# A helical minibinder against a Nonomuraea helix-turn-helix protein

A phenylalanine stands out from an early helix of the target, a helix-turn-helix protein from Nonomuraea. It belongs to a hydrophobic patch bordered by arginines, and a 90-residue, three-helix minibinder lies across it. Nothing here has been assayed: the structures and all effects on binding are computed predictions.

Target sequence: MSTEFHSYSREEFLTEFVHPDDRQAVAEARERRVVKVRGEFLADMRKKVGLTQSEVAQTMGVSQQRVSAIENGSIAELATLGLYIRALGGELKVIADFGDTWQRVA

Starting binder: MDAFYKRQLKRFDELYKQLKEILEKIKEDKKNASPLLREFSILFIEFLETEELIKKLAKIFGESEKINFIADSARKEIISKLVEVLELLK

Computed backbone of the complex, before any changes:
């Protein structure tokens, strides 16, 4: 193993260092991470625009508990996330990314 | 957004410290290396994902040079320590 500087992508690390038997557990942890970071981002954006969960819930026509569930990651439905983001003044864009080419698909 | 950026920077630092701690635990208890390496792998993926995010955010906040240097230095150190630990396990 070289001491040379090496920039590892996630895929390179998975290939070179993660035992095949552990790859499912790693994939599940990555997904939980995405959900957590998304919830943090949405909550921080709501606070930045100066809205309470109750105010967002009112705009969306849902309970405050449902807004809390969106922010803690319990809800991942794209339509629901889109409504939440629009209530903050934003827009949900969904990208299909194949590396060399990509396209907005929602 | 500034709060989100600060949160991710703090998370990156926490992951860096946790990764170093796991590698030291492996050195101290080589018989328990397998579950510790599994934990390391999960956290290191999180570290790499957090690195990608803080570099993207740093660009928005005009801190690319500073954050890229810090993140690259931290990653190089962790990789170097991992290689050292793997050699000790042979």
């Amino acid at each position: 193993m070289s001491t040379e500087f090496h920039s590892y992508s996630r895929e390179e690390f998975l290939t070179e260092f993660v035992h095949p038997d552990d790859r499912q557990a790693v994939a599940e942890a990555r997904e939980r991470r995405v959900v957590k970071v998304r919830g943090e981002f949405l909550a921080d954006m709501r606070k930045k625009v100066g809205l309470t969960q109750s105010e967002v819930a009112q705009t969306m026509g849902v309970s405050q508990q449902r807004v809390s569930a969106i922010e803690n990651g319990s809800i991942a439905e794209l339509a629901t996330l889109g409504l939440y983001i629009r209530a903050l003044g934003g827009e949900l864009k969904v990208i299909a990314d194949f590396g060399d080419t990509w396209q907005r698909v929602a | 957004m500034d709060a989100f950026y600060k949160r991710q920077l703090k998370r990156f630092d926490e992951l860096y410290k946790q990764l170093k701690e796991i590698l030291e635990k492996i050195k101290e208890d080589k018989k328990n290396a397998s579950p510790l390496l599994r934990e390391f792998s999960i956290l290191f993926i999180e570290f790499l994902e957090t690195e990608e995010l803080i570099k993207k955010l740093a660009k928005i906040f005009g801190e690319s040079e500073k954050i890229n240097f810090i993140a690259d230095s931290a990653r190089k150190e962790i990789i170097s320590k991992l290689v050292e630990v793997l050699e000790l396990l042979k």

That phenylalanine is the target's Phe13. Binder helix 2 covers it and reaches the target's Arg10, Arg30 and Arg33. Helix 1 meets the target from Lys36 to Asp44, while helix 3 rests against the target's Tyr8 and Phe17. All substitutions are in the binder, and each candidate is built on and compared with the reference, the best design up to that point.

## Helix 2 and its flanks

Predicted affinity for the target after I45H+K76Y+V83I is greatly reduced. The binder's Ile45 sits in the middle of helix 2, among the target's Arg10, Phe13, Leu14, Val26 and Arg30. On helix 3, Lys76 only grazes the target's Phe5, and Val83 has no consistent partner. The candidate cannot be placed reliably on the target, so there are no new contacts to inspect. I suspect the polar histidine in that greasy hollow, but the substitutions cannot be separated.

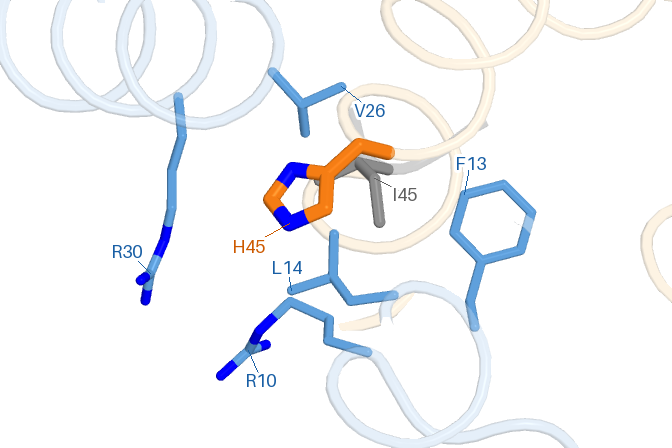
I45H among the target's Arg10, Phe13, Leu14, Val26 and Arg30, with the old side chain in gray, the new one in orange and target residues in blue. The close-ups each come from a single predicted structure, whose polar contacts are dashed; the discussion ignores those that don't recur across predictions.

With L53I, modelled binding comes out weaker than for the reference. Leu53, farther along binder helix 2, just brushes the target's Val37, yet with isoleucine the binding mode becomes uncertain. So light a contact hardly explains the loss. Branching closer to the backbone may disturb the helix or its packing within the bundle.

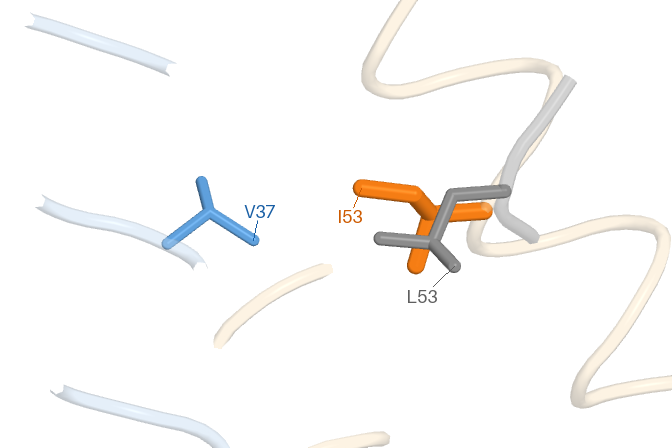
L53I beside the target's Val37.

The binder with R7K+S41T+E49Q is predicted to underperform the reference by a wide margin. In the reference, the binder's Arg7 lies against the target's Glu40 and pairs with Asp44, Ser41 touches the target's Phe13, and Glu49 forms salt bridges with the target's Arg10 and Arg30. No dependable complex emerges for the candidate. Lysine shortens the reach of a positive charge, threonine adds a branch and glutamine removes a negative charge, and any of these could contribute.

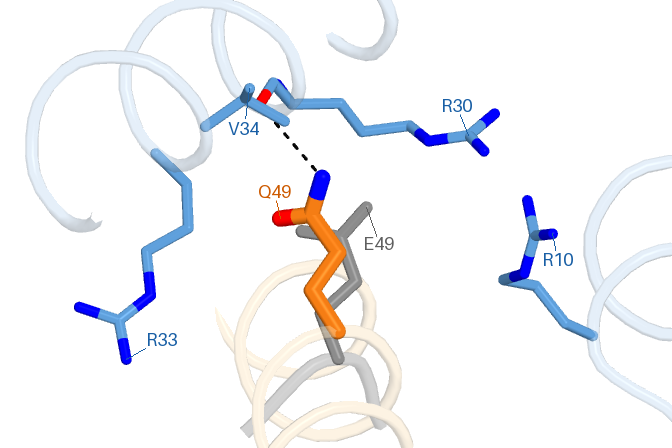
E49Q with the target's Arg10, Arg30, Arg33 and Val34.

Computed affinity after I42R falls steeply. Ile42 on binder helix 2 makes a hydrophobic contact with the target's Val26, and the arginine variant finds no convincing orientation. A long, charged side chain is probably a poor partner for valine, particularly on a target surface already rich in arginine.

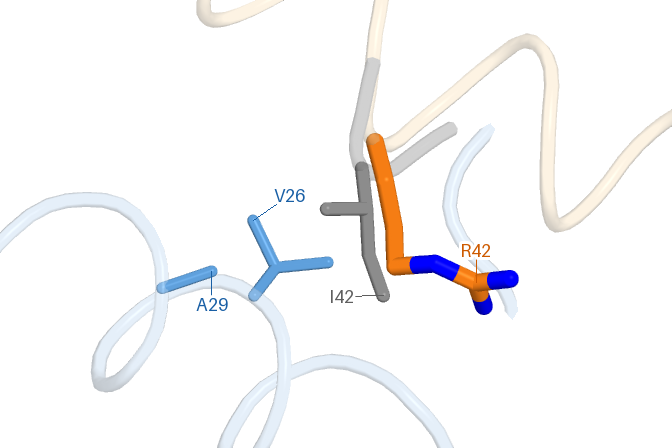
I42R near the target's Val26 and Ala29.

With R38H, binding is predicted to be much weaker than for the reference. Arg38, near the beginning of binder helix 2, lies against the target's Asp22 and forms a salt bridge with it. With histidine the complex is no longer well defined. Being shorter and mostly uncharged at neutral pH, histidine presumably complements that carboxylate less well.

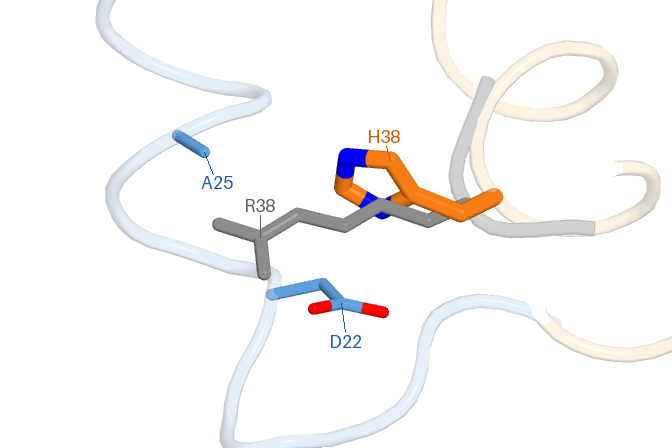
R38H near the target's Asp22 and Ala25.

The binder with R7V+R11W+L48V is expected to fall far short of the reference. On binder helix 1, Arg7 and Arg11 pair with the target's Asp44 and Glu40 respectively, while Leu48 on helix 2 leans on the target's Arg10. The candidate has no trustworthy placement. Stripping positive charge from opposite an acidic patch is a plausible cause, although the tryptophan's bulk or the shorter side chain at 48 may also matter.

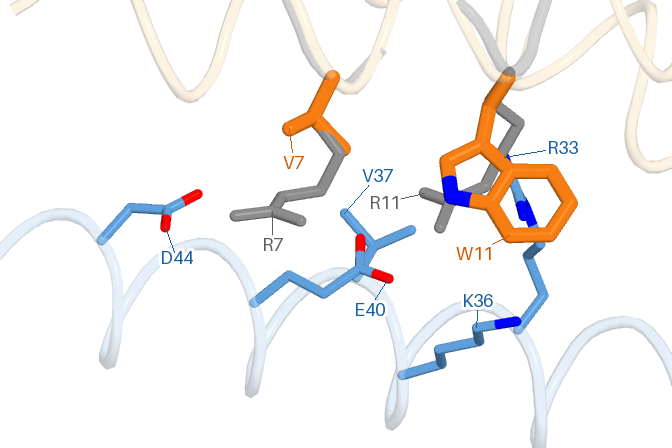
R11W and R7V, laid onto the reference's pose, with the target's Arg33, Lys36, Val37, Glu40 and Asp44.

## Helix 3 and the target's amino-terminal region

Predicted affinity after R75W is greatly improved. Arg75 on binder helix 3 only skims the target's Ser7 and Tyr8, whereas tryptophan settles against the target's Arg10 and Phe13. An indole suits both guanidinium and phenyl neighbours, and removing a positive charge near Arg10 may help too.

The surrounding interface adjusts. The binder's Phe40 gains the target's Phe17, and its Glu51 pairs with the target's Arg10. Meanwhile the binder's Ser41 and Ile45 loosen from Phe13 of the target, as does its Ile42 from the target's Val26. R75W is carried forward, and this candidate becomes the reference.

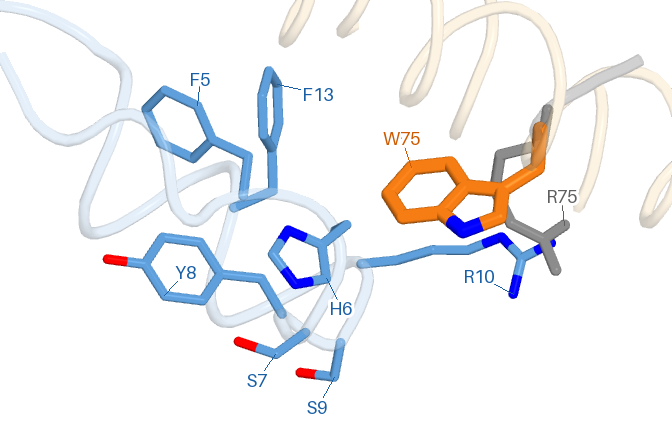
R75W with the target's Phe5 through Arg10 and Phe13.

## The polar and aromatic contacts of helices 1 and 2

With F4K+E46W+T50E, computed binding comes out far weaker than for the reference. Phe4 on binder helix 1 nestles among the target's Val37, Glu40, Phe41 and Asp44. On helix 2, Glu46 lies against the target's Arg33, to which Thr50 makes a hydrogen bond. The candidate's position on the target is unresolved. Lysine is unlikely to replace the ring's packing, but the surroundings of Arg33 change at the same time.

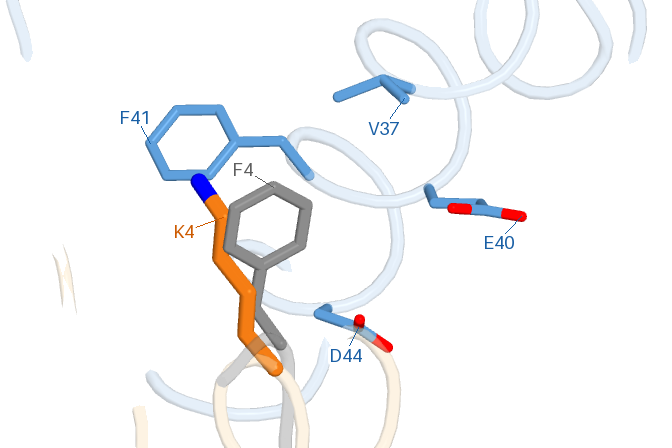
F4K, laid onto the reference's pose, among the target's Val37, Glu40, Phe41 and Asp44.

The binder with S41A underperforms the reference in predicted binding. Ser41 on binder helix 2 has only glancing contact with the target's Phe17, Val18 and Val26, and alanine actually sits more firmly against Phe17. The contacts do not account for this result.

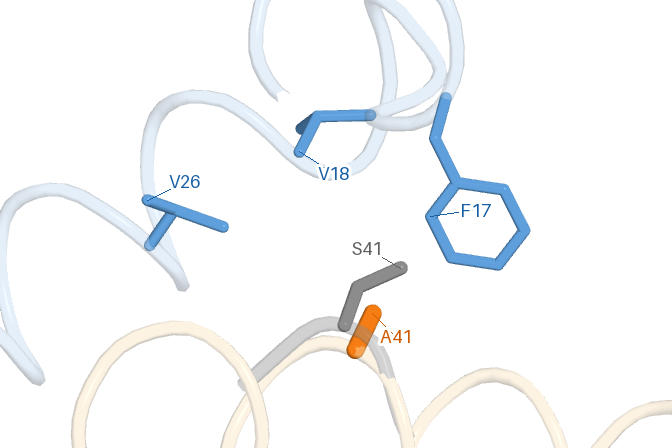
S41A beside the target's Phe17, Val18 and Val26.

Modelled affinity after F4Q+E49D+L53E is sharply reduced. The binder again loses the ring that lies by the target's Val37 and Phe41. Its Glu49, which in this reference pairs with the target's Arg30 and Arg33, is shortened, and its Leu53, at the fringe of the target's Arg33 and Val37, becomes charged. No reliable arrangement is found. I lean toward the lost hydrophobic side chains as the cause, since aspartate keeps the charge at 49.

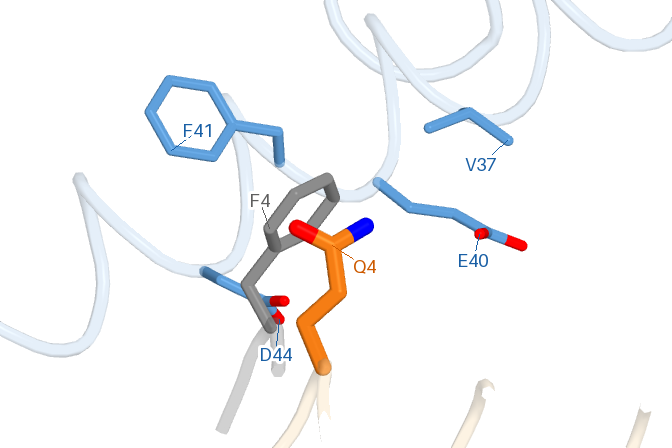
F4Q among the target's Val37, Glu40, Phe41 and Asp44.

With R11A+E49R+L82M, binding is expected to be much weaker than for the reference. The binder gives up Arg11's salt bridge to the target's Glu40, and a more flexible methionine replaces the helix 3 leucine that rests on the target's Phe13 and Phe17. At 49, a positive charge replaces the partner of the target's Arg30 and Arg33. Repulsion there seems likely, though it is not tested alone and the complex is too uncertain to show it.

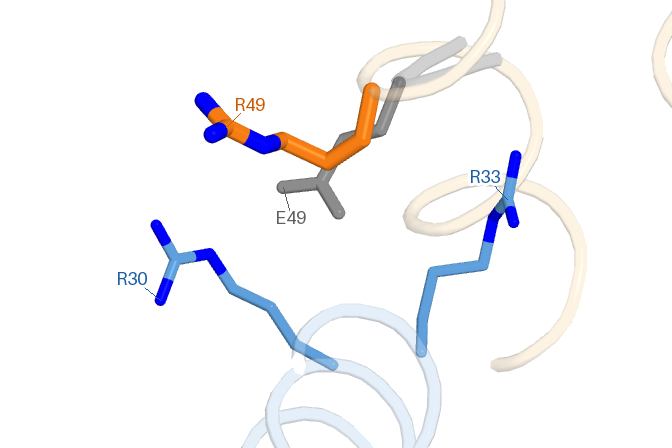
E49R with the target's Arg30 and Arg33.

The binder with R7N is predicted to trail far behind the reference. Arg7 stretches from binder helix 1 along the target's Glu40 to pair with Asp44, while asparagine holds no lasting contact. The binder's Ile42 regains the target's Val26, which evidently does not compensate. This single substitution suggests that position 7 needs length, positive charge or both.

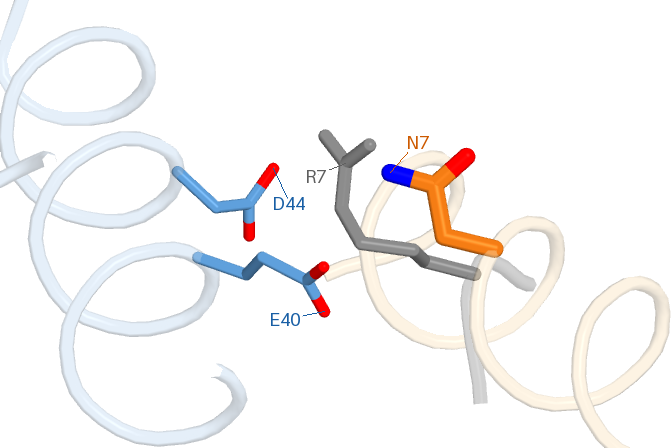
R7N opposite the target's Glu40 and Asp44.

## The arginine rim and the central patch

Computed affinity after R38K+E49D+W75N is improved. The binder's Lys38 stays against the target's Asp22, though without arginine's salt bridge. Its Asp49 pairs with the target's Arg10 and Arg30, where glutamate paired with Arg30 and Arg33. Its Asn75 gives up tryptophan's packing on the target's Arg10 and Phe13, and instead hydrogen-bonds to Ser7 and the backbone of Tyr8, a natural role for an amide beside a loop.

Elsewhere, the binder's Ser41 gains the target's Phe13 and Val18, and its Ile42 gains Val26. The binder loses hydrogen bonds from Gln8 to the target's Glu40 and from Thr50 to the target's Arg33, along with Phe40's contact with the target's Phe17. No one substitution can take the credit, and all three pass into the new reference.

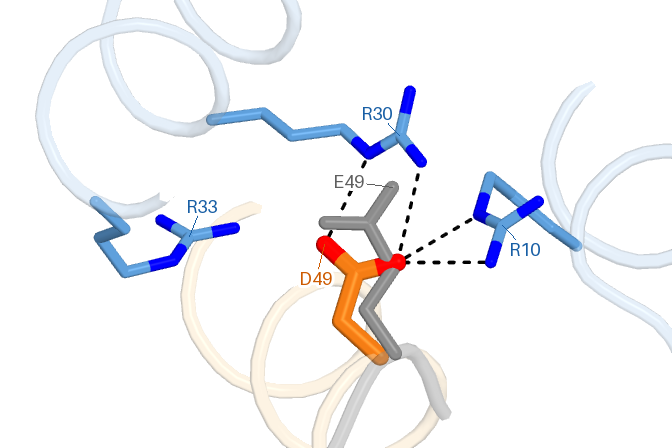
E49D with the target's Arg10, Arg30 and Arg33.

With I42R on this background, predicted binding comes out weaker than for the reference. The binder's Ile42 lies against the target's Val26 and Ala29 and has a backbone hydrogen bond with Arg33, whereas arginine keeps only Ala29. The binder's Ser41 and Ile79 also lose the target's Val18 and Phe17 respectively. Arginine has now fared poorly on two backgrounds, which fits a preference for a compact hydrophobic residue here.

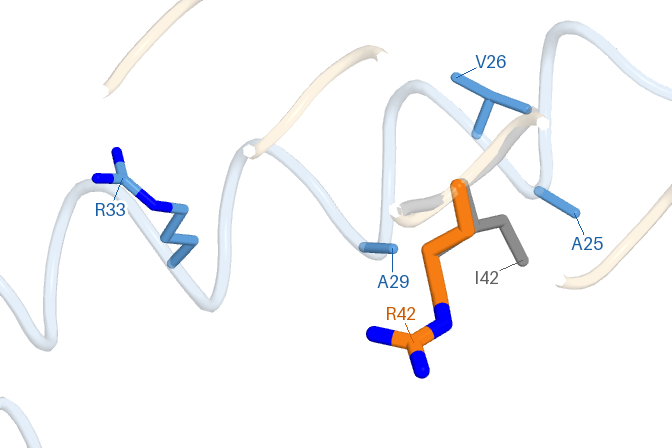
I42R with the target's Ala25, Val26, Ala29 and Arg33.

The binder with E46M is modelled to underperform the reference. Glu46 on binder helix 2 lies along the target's Arg33 and forms a salt bridge with it. Methionine keeps the packing and adds the target's Ala29, but apparently this flexible chain gains too little to repay the lost charge pair.

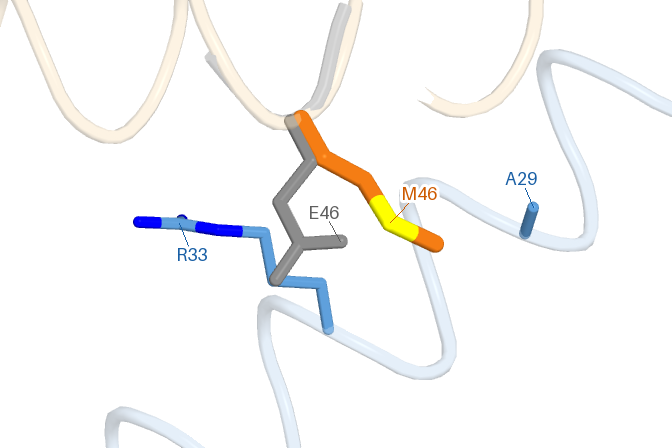
E46M beside the target's Ala29 and Arg33.

Predicted affinity after I45V is essentially unchanged. The binder's Ile45 touches the target's Phe13, Leu14, Val26 and Arg30. Valine exchanges Leu14 for Arg10 and keeps the others, while the binder's Leu48 picks up the target's Phe13. The hollow seems to accept a smaller branched hydrophobic side chain, but the reference keeps isoleucine.

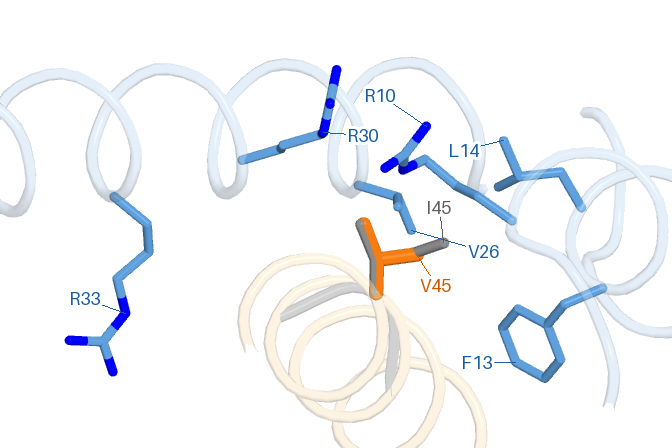
I45V among the target's Arg10, Phe13, Leu14, Val26, Arg30 and Arg33.

With E46F, computed binding comes out about equal to the reference. Like methionine, phenylalanine contacts the target's Ala29 and Arg33 and forfeits the salt bridge. A ring against the guanidinium group may recover what methionine cannot, although their shared partners do not explain the difference. Binder helix 1 changes too: Asp2 pairs with the target's Lys48, Arg11 nears the target's like-charged Arg33, and Met1 and Arg7 lose their packing on the target's Phe41 and Glu40. The substitution is not retained.

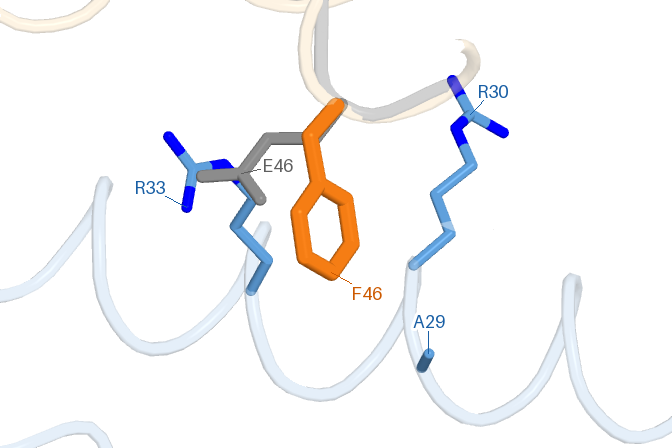
E46F with the target's Ala29, Arg30 and Arg33.

The binder with R11E+S41A+E46K is expected to bind less well than the reference. Position 11 escapes the like charge of the target's Lys36 but loses its salt bridge to Glu40, and now merely grazes Arg33. The binder's Ala41 keeps serine's contacts with the target's Phe13 and Val18, and its Lys46 lies on the target's Arg33 with no salt bridge. The binder's Thr50 regains a hydrogen bond to that arginine, while its Arg7 slips off the target's Glu40. The charge reversals are plausible causes, but S41A was also unfavorable alone. The reference stands.

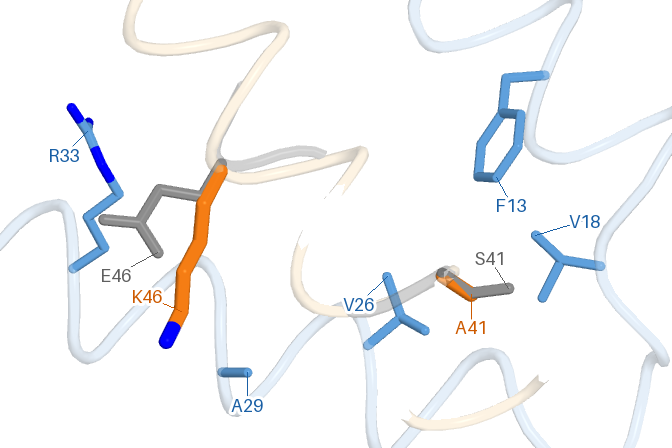
S41A and E46K with the target's Phe13, Val18, Val26, Ala29 and Arg33.

## The whole interface

The best design overall is the R38K+E49D+W75N candidate, which differs from the start by R38K+E49D+R75N. Its predicted binding is far stronger than the starting binder's, and its interface is modelled with confidence.

Final binder: MDAFYKRQLKRFDELYKQLKEILEKIKEDKKNASPLLKEFSILFIEFLDTEELIKKLAKIFGESEKINFIADSANKEIISKLVEVLELLK

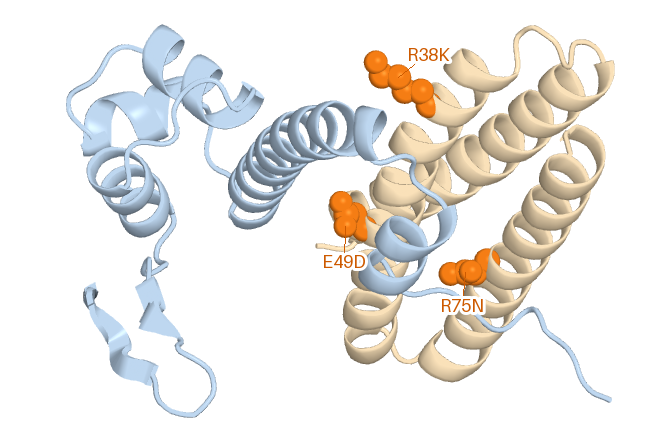
The whole final complex, with the target in pale blue, the binder in pale orange and the side chains that differ from the start as orange spheres.

The predictions favor a helix 2 with a hydrophobic centre and charged edges. The binder's Phe40, Ile42, Phe44 and Ile45 cover the target's patch around Phe13 and Val26, with valine tolerated at 45 and serine preferred to alanine at 41. Acids at binder positions 46, 49 and 52 answer the target's Arg33, Arg30 and Arg10, although phenylalanine serves about as well at 46. A long basic side chain at 38 suits the target's Asp22.

On helix 1, they favor keeping Arg7 and Arg11 opposite the target's Asp44 and Glu40, and Phe4 against the target's Val37 and Phe41, though only Arg7 is tested alone. On helix 3, position 75 does well with a neutral side chain that engages the target, through tryptophan's packing or, alongside Lys38 and Asp49, asparagine's hydrogen bonds. The binder's Ile79, Leu82, Val83 and Leu86 supply a hydrophobic face for the target's Phe17.

The predictions argue against asparagine at 7, histidine at 38, arginine at 42, methionine at 46 and isoleucine at 53. Less directly, since the evidence comes from combined substitutions, they also disfavor polar residues at 4 and 45 and the loss or reversal of the negative charge at 49.